# Nanobody variants against a Cu(I)-responsive transcriptional regulator

The target was a Cu(I)-responsive transcriptional regulator from Pseudomonadota.

Target sequence: MNISEAAKLSGLSAKQIRDYEKLGLLKPAQRSFSGYRHYEEKDIERLHFIRHSRDVGFSLQQIAQLLALQDDPARNSREVKALTTQHIATLKQQIKQLEKMVSELQRWHNACQGNDSPECPILNGLNRERNGCGCD

Starting nanobody, numbered sequentially along the chain: EVQLLESGGGEVQPGGSLRLSCAASGFTISDYIMSWYRQAPGKQREWVSVILYDGTINYAESVKGRFTISRDNAKNTLYLQMSSLRAEDTAVYYCAKYSWTGYYFNIYWGQGTLVTVKP

Here is the predicted structure of the unmutated complex.
Amino acid sequence: MNISEAAKLSGLSAKQIRDYEKLGLLKPAQRSFSGYRHYEEKDIERLHFIRHSRDVGFSLQQIAQLLALQDDPARNSREVKALTTQHIATLKQQIKQLEKMVSELQRWHNACQGNDSPECPILNGLNRERNGCGCD
Amino acid sequence: EVQLLESGGGEVQPGGSLRLSCAASGFTISDYIMSWYRQAPGKQREWVSVILYDGTINYAESVKGRFTISRDNAKNTLYLQMSSLRAEDTAVYYCAKYSWTGYYFNIYWGQGTLVTVKP
Repeated sequence: MNISEAAKLSGLSAKQIRDYEKLGLLKPAQRSFSGYRHYEEKDIERLHFIRHSRDVGFSLQQIAQLLALQDDPARNSREVKALTTQHIATLKQQIKQLEKMVSELQRWHNACQGNDSPECPILNGLNRERNGCGCD
Repeated sequence: EVQLLESGGGEVQPGGSLRLSCAASGFTISDYIMSWYRQAPGKQREWVSVILYDGTINYAESVKGRFTISRDNAKNTLYLQMSSLRAEDTAVYYCAKYSWTGYYFNIYWGQGTLVTVKP
């Protein structure tokens, strides 16, 4: 199948597929006599793996590690579990940061009178530099 | 024949520095994803750093700011410059080459070089 078909089947753009090939995360595509890229069903399965891994927030280097573990017959489940344990911790830290952002916006929102006055705690908070103002 | 030969390991005091080298033969290192891993006694082998085809570099959080990966394409050699070393950095360090064999994505490992950070 061509790159356009592979993109549709994998849910990736043709540019993303080319980028993964350039990074070494996808085996080099075979070429037709016309020079167009040719993809087989195993290539699509690999693209699905990459897409799903990106959807759960794995970085490109983590995807390389996962690809190698998937294909390693001598792997043990402890290695895969260790990688996902680290990633879950990273995601939990991002949740904490998002919760902190919500709390800051909520405080500014609650301080705003919502009237015709030009005074705006929300805009004041957004203009503030992050250089140690620990208002809470 | 593909070979990865690590060197530069040894004993060092906490806060010290070492430079690890990985001489590659049988392939061109700039054509592959290259990485450093380490394995402390009784622990799993863990990823340390990677350099991608295009020179994109990344590090494990535990070594970020202290370790620097680089490659010298003319010498076909991968490096790991380690500084501010700590006791928890004690491990066997492995050079790794990621490569495709058919549809299989594999890691080819070097033999490793021991780094010991004495308390």

All structures and binding outcomes here were computed from models of the complex, and none was measured.

Step 1. Tyr53Ser, in the binder's CDR2, removed a ring that lay against target Lys22, Leu23 and Gly24, where a helix runs into a loop. Predicted affinity fell sharply. The variant could not be placed reliably, suggesting that a small polar side chain offered this patch too little nonpolar surface.

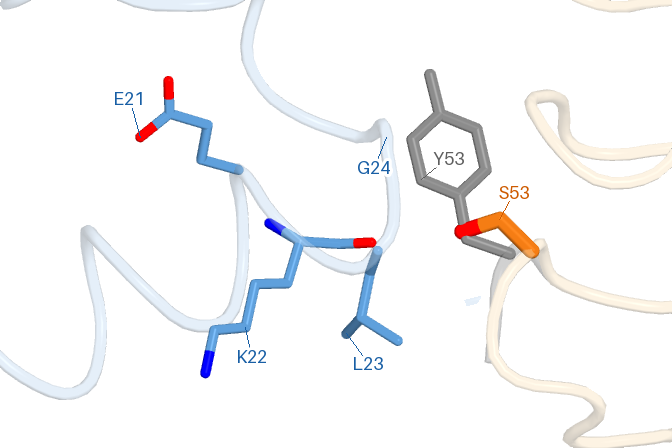
Tyr53Ser laid onto the baseline pose, with the old side chain gray, the new one orange and target Glu21 to Gly24 blue. Throughout, dashed lines are the polar contacts of just the one model drawn; the discussion ignores those that don't recur across predictions.

Step 2. Ile33Leu (CDR1), Tyr53Phe and Tyr104Pro (CDR3) were made together; the old residues touched target Gly24, Lys22 to Gly24, and Asp71, respectively. The model left this variant far less able to bind, with no dependable binding mode. Proline may have distorted CDR3, but no single mutation could be blamed.

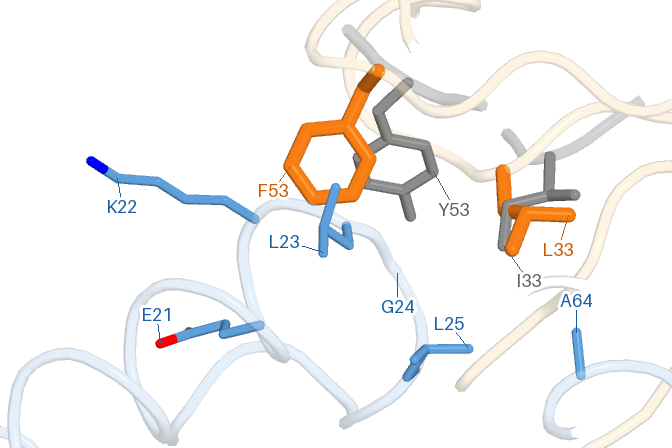
Tyr53Phe and Ile33Leu beside target Glu21 to Leu25 and Ala64.

Step 3. Tyr98Ile replaced a CDR3 ring resting on Ala64, in a target helix. After this mutation, the binder was expected to bind much more loosely. Its position became uncertain, so contacts gave no explanation; a β-branched residue may have fitted poorly at the base of the loop.

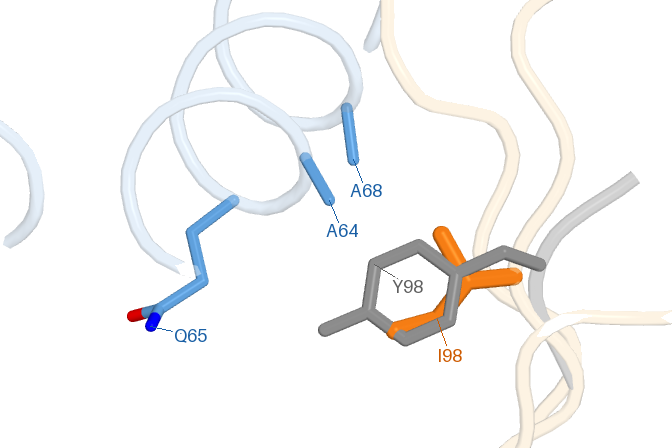
Tyr98Ile superposed on the baseline pose, near target Ala64, Gln65 and Ala68.

Step 4. Phe105Asn changed a CDR3 residue whose ring covered target Ala64, Leu67 and Ala68 and whose backbone hydrogen-bonded to Asp71. In the prediction, the variant performed far worse than the baseline. No convincing arrangement emerged, probably because a polar amide is a poor partner for this nonpolar helical face.

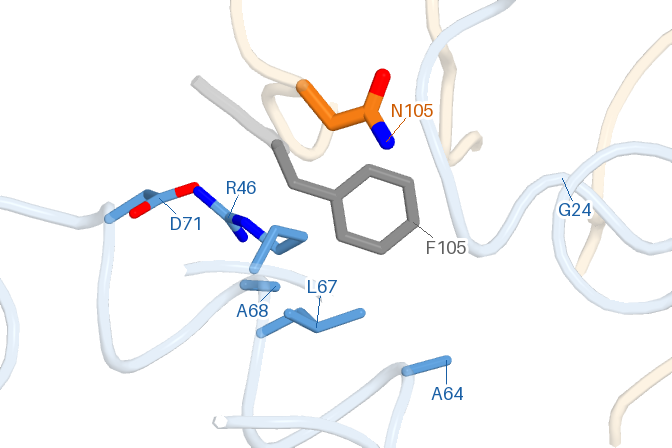
Phe105Asn superposed on the baseline pose, facing target Ala64, Leu67, Ala68 and Asp71.

Step 5. Phe105Met put a flexible thioether in place of the same ring. The modelled binder held the target about as firmly, and the mutation was not kept. Methionine lost target Ala64 but retained Leu67, Ala68 and the backbone bond to Asp71, while binder Trp100 reached target Leu67 and binder Tyr103 reached target Asp43. A pliable hydrophobic chain apparently sufficed.

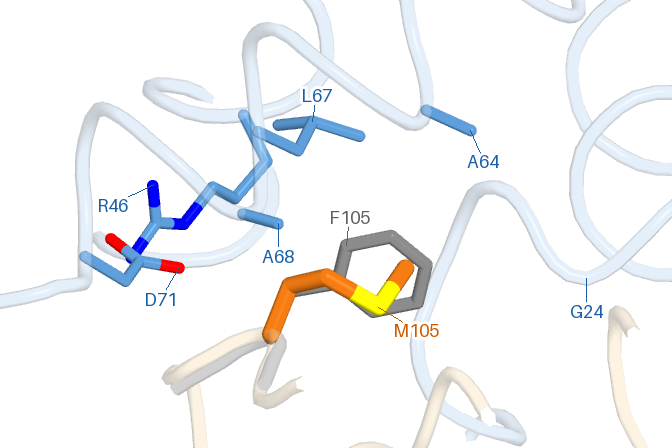
Phe105Met with target Ala64, Leu67, Ala68 and Asp71.

Step 6. Phe105Leu swapped that ring, over target Ala64, Leu67 and Ala68, for a branched aliphatic chain. Computed affinity fell, leaving the starting design as the baseline. There was no trustworthy model of the contacts, but shape probably mattered alongside hydrophobicity, since leucine lacks methionine's reach and flexibility.

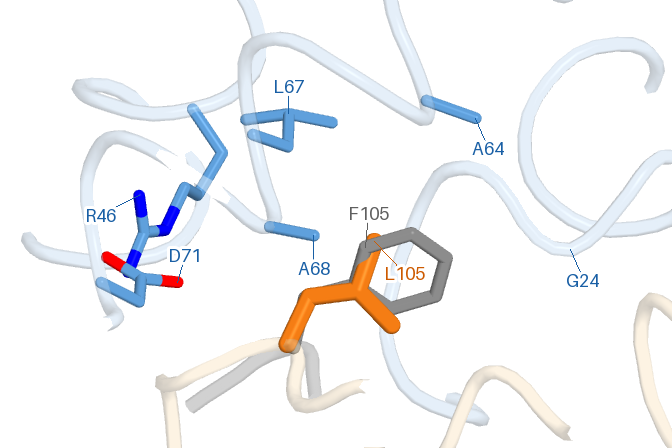
Phe105Leu beside target Ala64, Leu67, Ala68 and Asp71.

Step 7. Tyr53Val exchanged the ring on target Lys22, Leu23 and Gly24 for a short, branched side chain. The variant was predicted to be far better able to bind and became the baseline. Valine sat against Leu23 and Gly24 and formed a main-chain hydrogen bond with Leu23, which binder Asp54 now also touched. Elsewhere, binder Tyr103 lost its hydrogen bond to target Glu40. Valine plausibly let the backbones approach while supplying nonpolar surface that serine lacked.

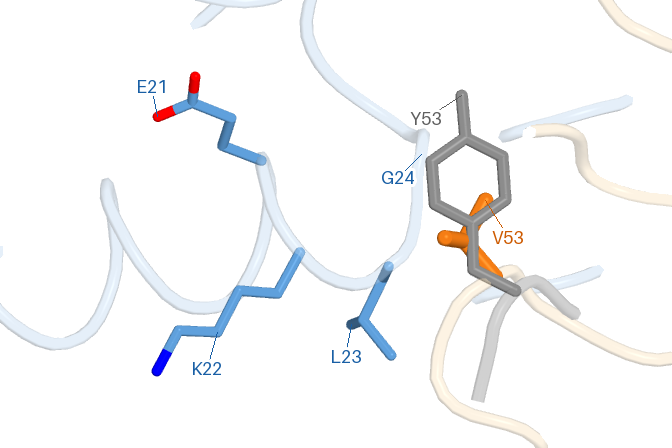
Tyr53Val beside target Glu21, Lys22, Leu23 and Gly24.

Step 8. Leu52Phe enlarged the neighbouring CDR2 residue, which now touched target Leu23 and Leu60. Afterwards, the binder was expected to bind more tightly, and the mutation was carried forward. The ring kept both leucines and added target Leu25, probably filling this hydrophobic patch more completely. Binder Asp54 also gained a main-chain hydrogen bond with target Lys22.

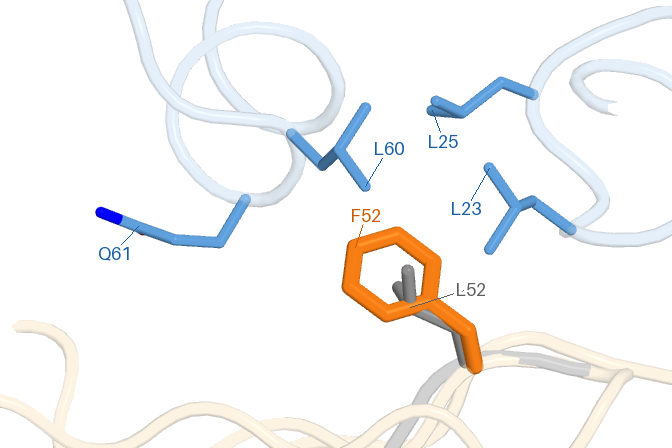
Leu52Phe among target Leu23, Leu25, Leu60 and Gln61.

Step 9. Tyr98Phe took the hydroxyl off the binder ring contacting target Ala64. The variant's predicted binding was on par with the baseline, which stood. Phenylalanine made the same contact, so the hydroxyl seemed dispensable.

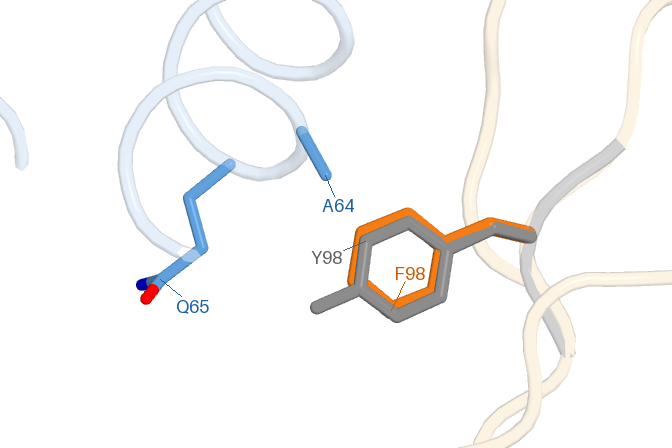
Tyr98Phe near target Ala64 and Gln65.

Step 10. Ile33Ser, Tyr98Gly and Tyr103Thr came together. Binder Ile33 lay along target Leu23 to Leu25, and Tyr98 on target Ala64; Tyr103 met target Lys27 and Lys42, its backbone bonding to Arg46. With these mutations, the modelled binder held the target far less firmly. It had no well-defined placement, perhaps because so much packing surface vanished at once.

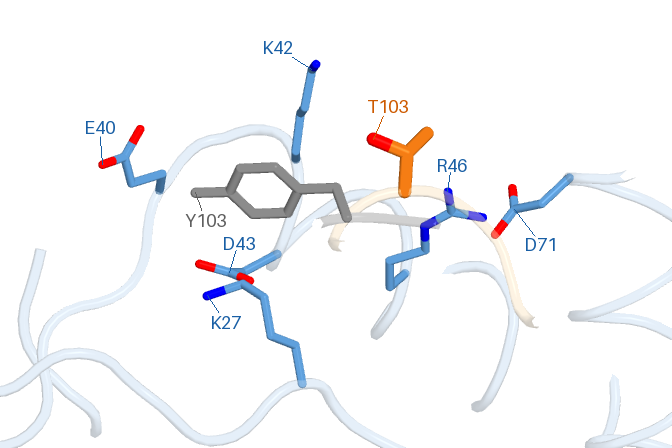
Tyr103Thr superposed on the baseline pose, near target Lys27, Glu40, Lys42 and Arg46.

Step 11. Tyr98Gly alone removed the side chain over target Ala64. Predicted affinity held steady, and the baseline stayed. Glycine made no lasting contact, binder Trp100 gained target Leu67, and binder Ile33 lost target Leu23. The ring thus appeared unnecessary, implying that step 10's drop involved the other mutations. Isoleucine's penalty in step 3, though on an earlier baseline, more likely reflected its own shape.

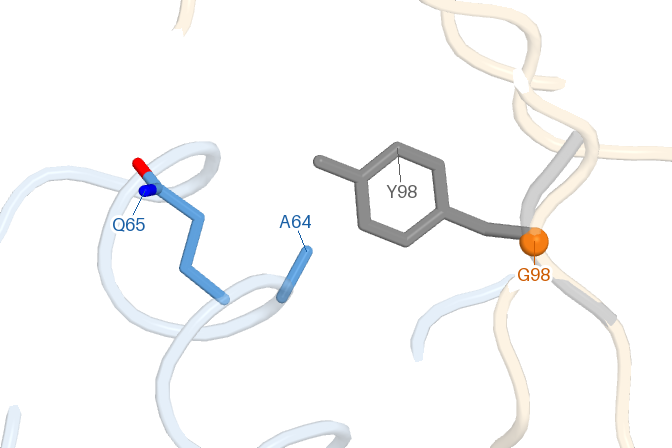
Tyr98Gly near target Ala64 and Gln65.

Step 12. Tyr103Asp put a carboxylate where a CDR3 ring leaned on target Lys27 and Lys42. The model left the binder about as able to bind, and tyrosine was retained. Aspartate formed a salt bridge with Lys27 and kept both the Lys42 contact and the backbone bond to target Arg46, but binder Trp100 lost its hydrogen bond to the backbone of target Gly24. Gain and loss may have cancelled.

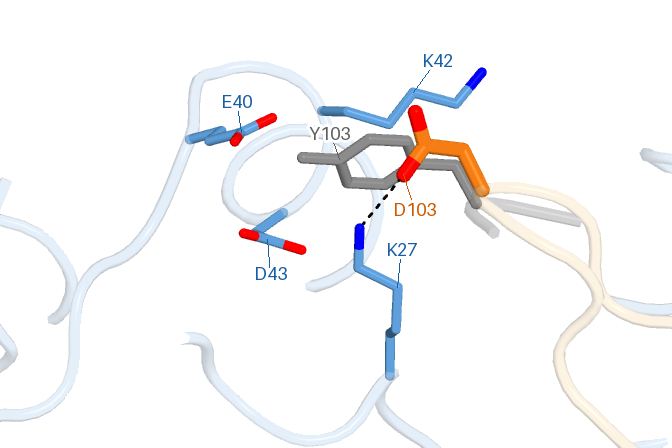
Tyr103Asp with target Lys27, Glu40, Lys42 and Asp43.

Step 13. Tyr104Gly deleted the binder ring resting on target Asp71. After this mutation, the binder was expected to bind as before, so the baseline remained. Glycine only grazed target Arg46 and Asp71, suggesting that the ring had contributed little.

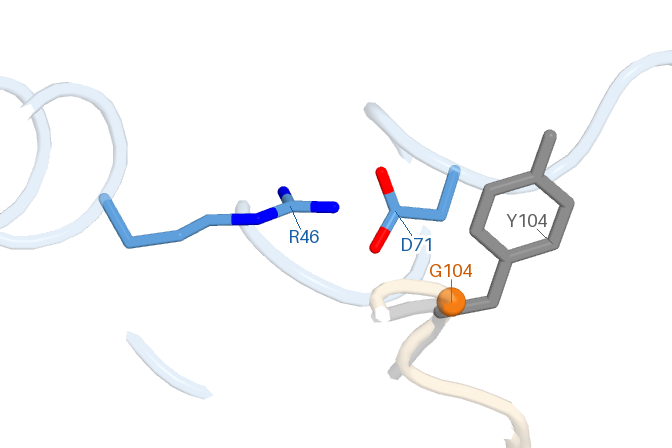
Tyr104Gly near target Arg46 and Asp71.

Step 14. Tyr98Phe, Ser99Gly and Ile107Ala were combined in CDR3, where Tyr98 touched target Ala64, Ser99 had no consistent target partner and Ile107 touched target Ala68. In the prediction, the variant performed better than the baseline and replaced it. Phe98 spread across target Ala64, Gln65 and Ala68, while Ala107 merely brushed Ala68 and Gly99 stayed unengaged. The binder's framework Tyr37 gained a hydrogen bond to target Gln65. Binder Trp100 traded a hydrogen bond to the target backbone at Leu26 for one at Leu25, which also gained binder Phe105 and lost Phe52; binder Ile33 left target Leu23. Since Tyr98Phe alone was neutral, the smaller residues may have let the loop resettle, though their effects were not separated.

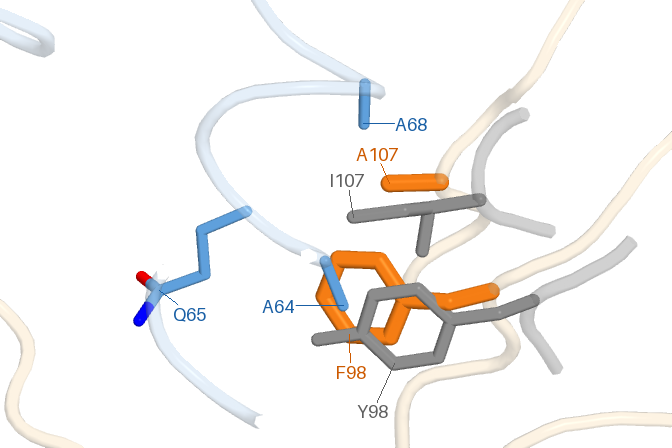
Tyr98Phe and Ile107Ala beside target Ala64, Gln65 and Ala68.

Step 15. Tyr103Asp was made on the new baseline, where the tyrosine touched target Lys42 and its backbone bonded to Arg46. Computed affinity held steady, and the mutation was dropped. Aspartate kept the backbone bond and paired with target Lys27 but lost Lys42. The salt bridge may have done little more than repay the cost of desolvating its charges.

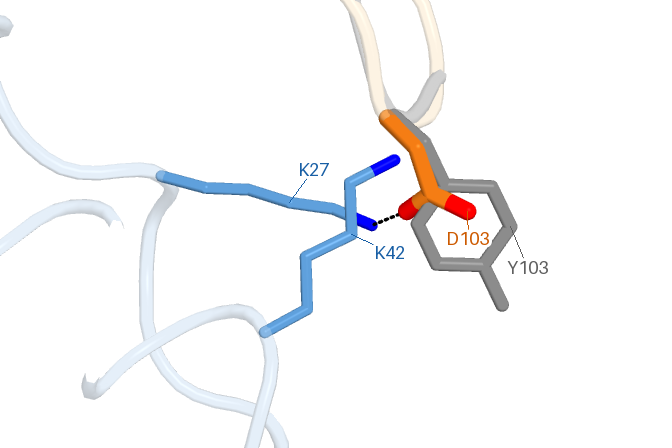
Tyr103Asp with target Lys27 and Lys42.

Step 16. Phe52Tyr added a hydroxyl to the binder ring contacting target Leu23, Leu60 and Gln61. The variant was predicted to be just as able to bind and was not adopted. Tyrosine kept both leucines and hydrogen-bonded to the Gln61 backbone, perhaps simply replacing a bond to water.

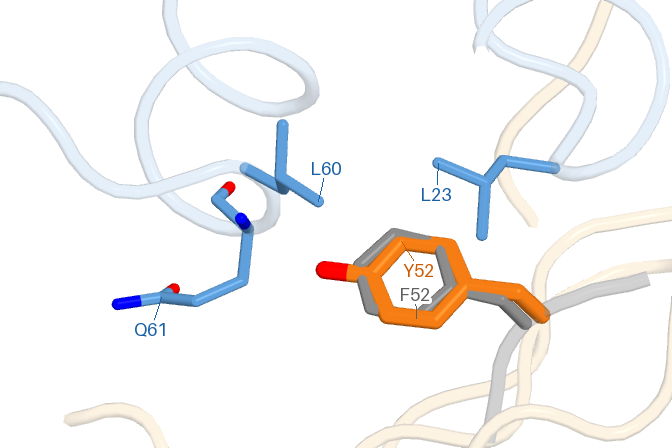
Phe52Tyr among target Leu23, Leu60 and Gln61.

Step 17. Phe98Ser removed the binder ring spanning target Ala64, Gln65 and Ala68. Afterwards, the binder was expected to bind much as before, and the baseline stood. Serine made no persistent contact and binder Tyr37 lost its bond to target Gln65, while target Leu25 passed from binder Phe105 back to Phe52. The ring again seemed dispensable, despite its broader contacts.

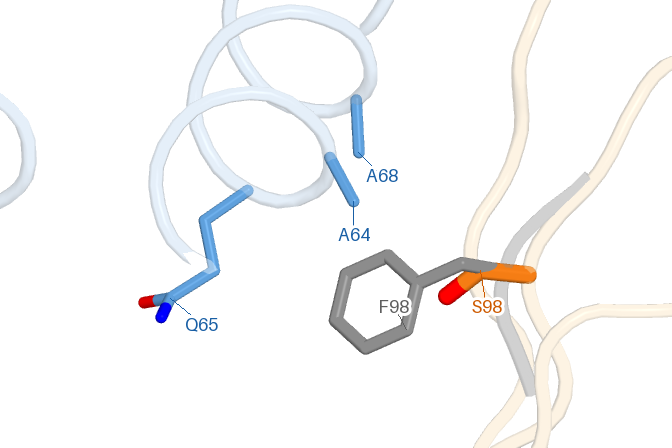
Phe98Ser near target Ala64, Gln65 and Ala68.

Step 18. Tyr104Trp enlarged the binder ring lying on target Asp71. With it, the modelled binder held the target about as firmly, and tyrosine stayed. The indole likewise touched only Asp71, so its extra surface apparently went unused.

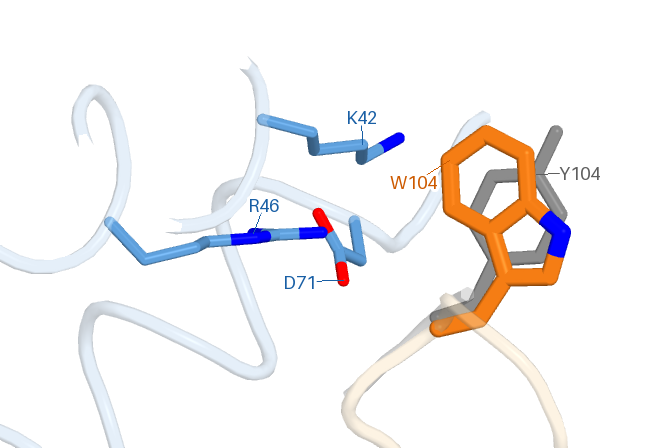
Tyr104Trp near target Lys42, Arg46 and Asp71.

The best design overall came from step 14 and carried Leu52Phe, Tyr53Val, Tyr98Phe, Ser99Gly and Ile107Ala. Its interface was modelled with confidence, and its predicted binding was far better than the starting design's.

Final sequence: EVQLLESGGGEVQPGGSLRLSCAASGFTISDYIMSWYRQAPGKQREWVSVIFVDGTINYAESVKGRFTISRDNAKNTLYLQMSSLRAEDTAVYYCAKFGWTGYYFNAYWGQGTLVTVKP

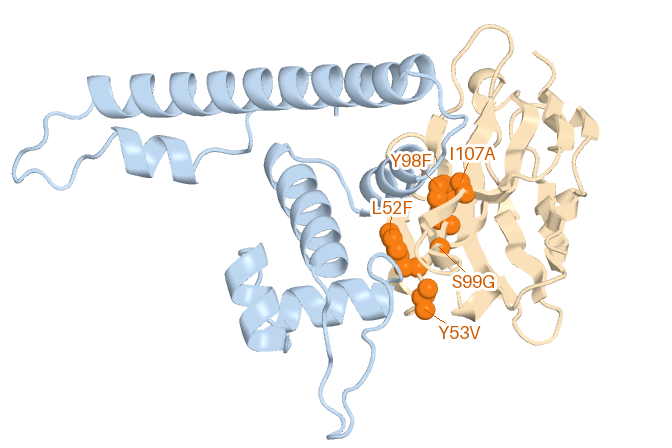
The whole final complex, with the target pale blue, the binder pale orange and side chains that differ from the start as orange spheres.

The predictions favored a binder that covered the target's Leu23 to Leu25 stretch and its helical face from Leu60 to Ala68 with well-fitted nonpolar side chains. In CDR2, that meant an aromatic ring at 52 and a compact valine at 53, with main-chain hydrogen bonds to target Lys22 and Leu23. In CDR3, it meant phenylalanine or methionine at 105, with Phe98, Gly99 and Ala107 helping as a set. Binder Trp100 lay across target Leu25 to Lys27 and Arg46, but was never varied.

The models disfavored serine at binder position 53, asparagine or leucine at 105 and isoleucine at 98, as well as both combinations that altered Ile33. They gave no clear reward for a salt bridge from 103, a hydroxyl at 52 or extra bulk at 104.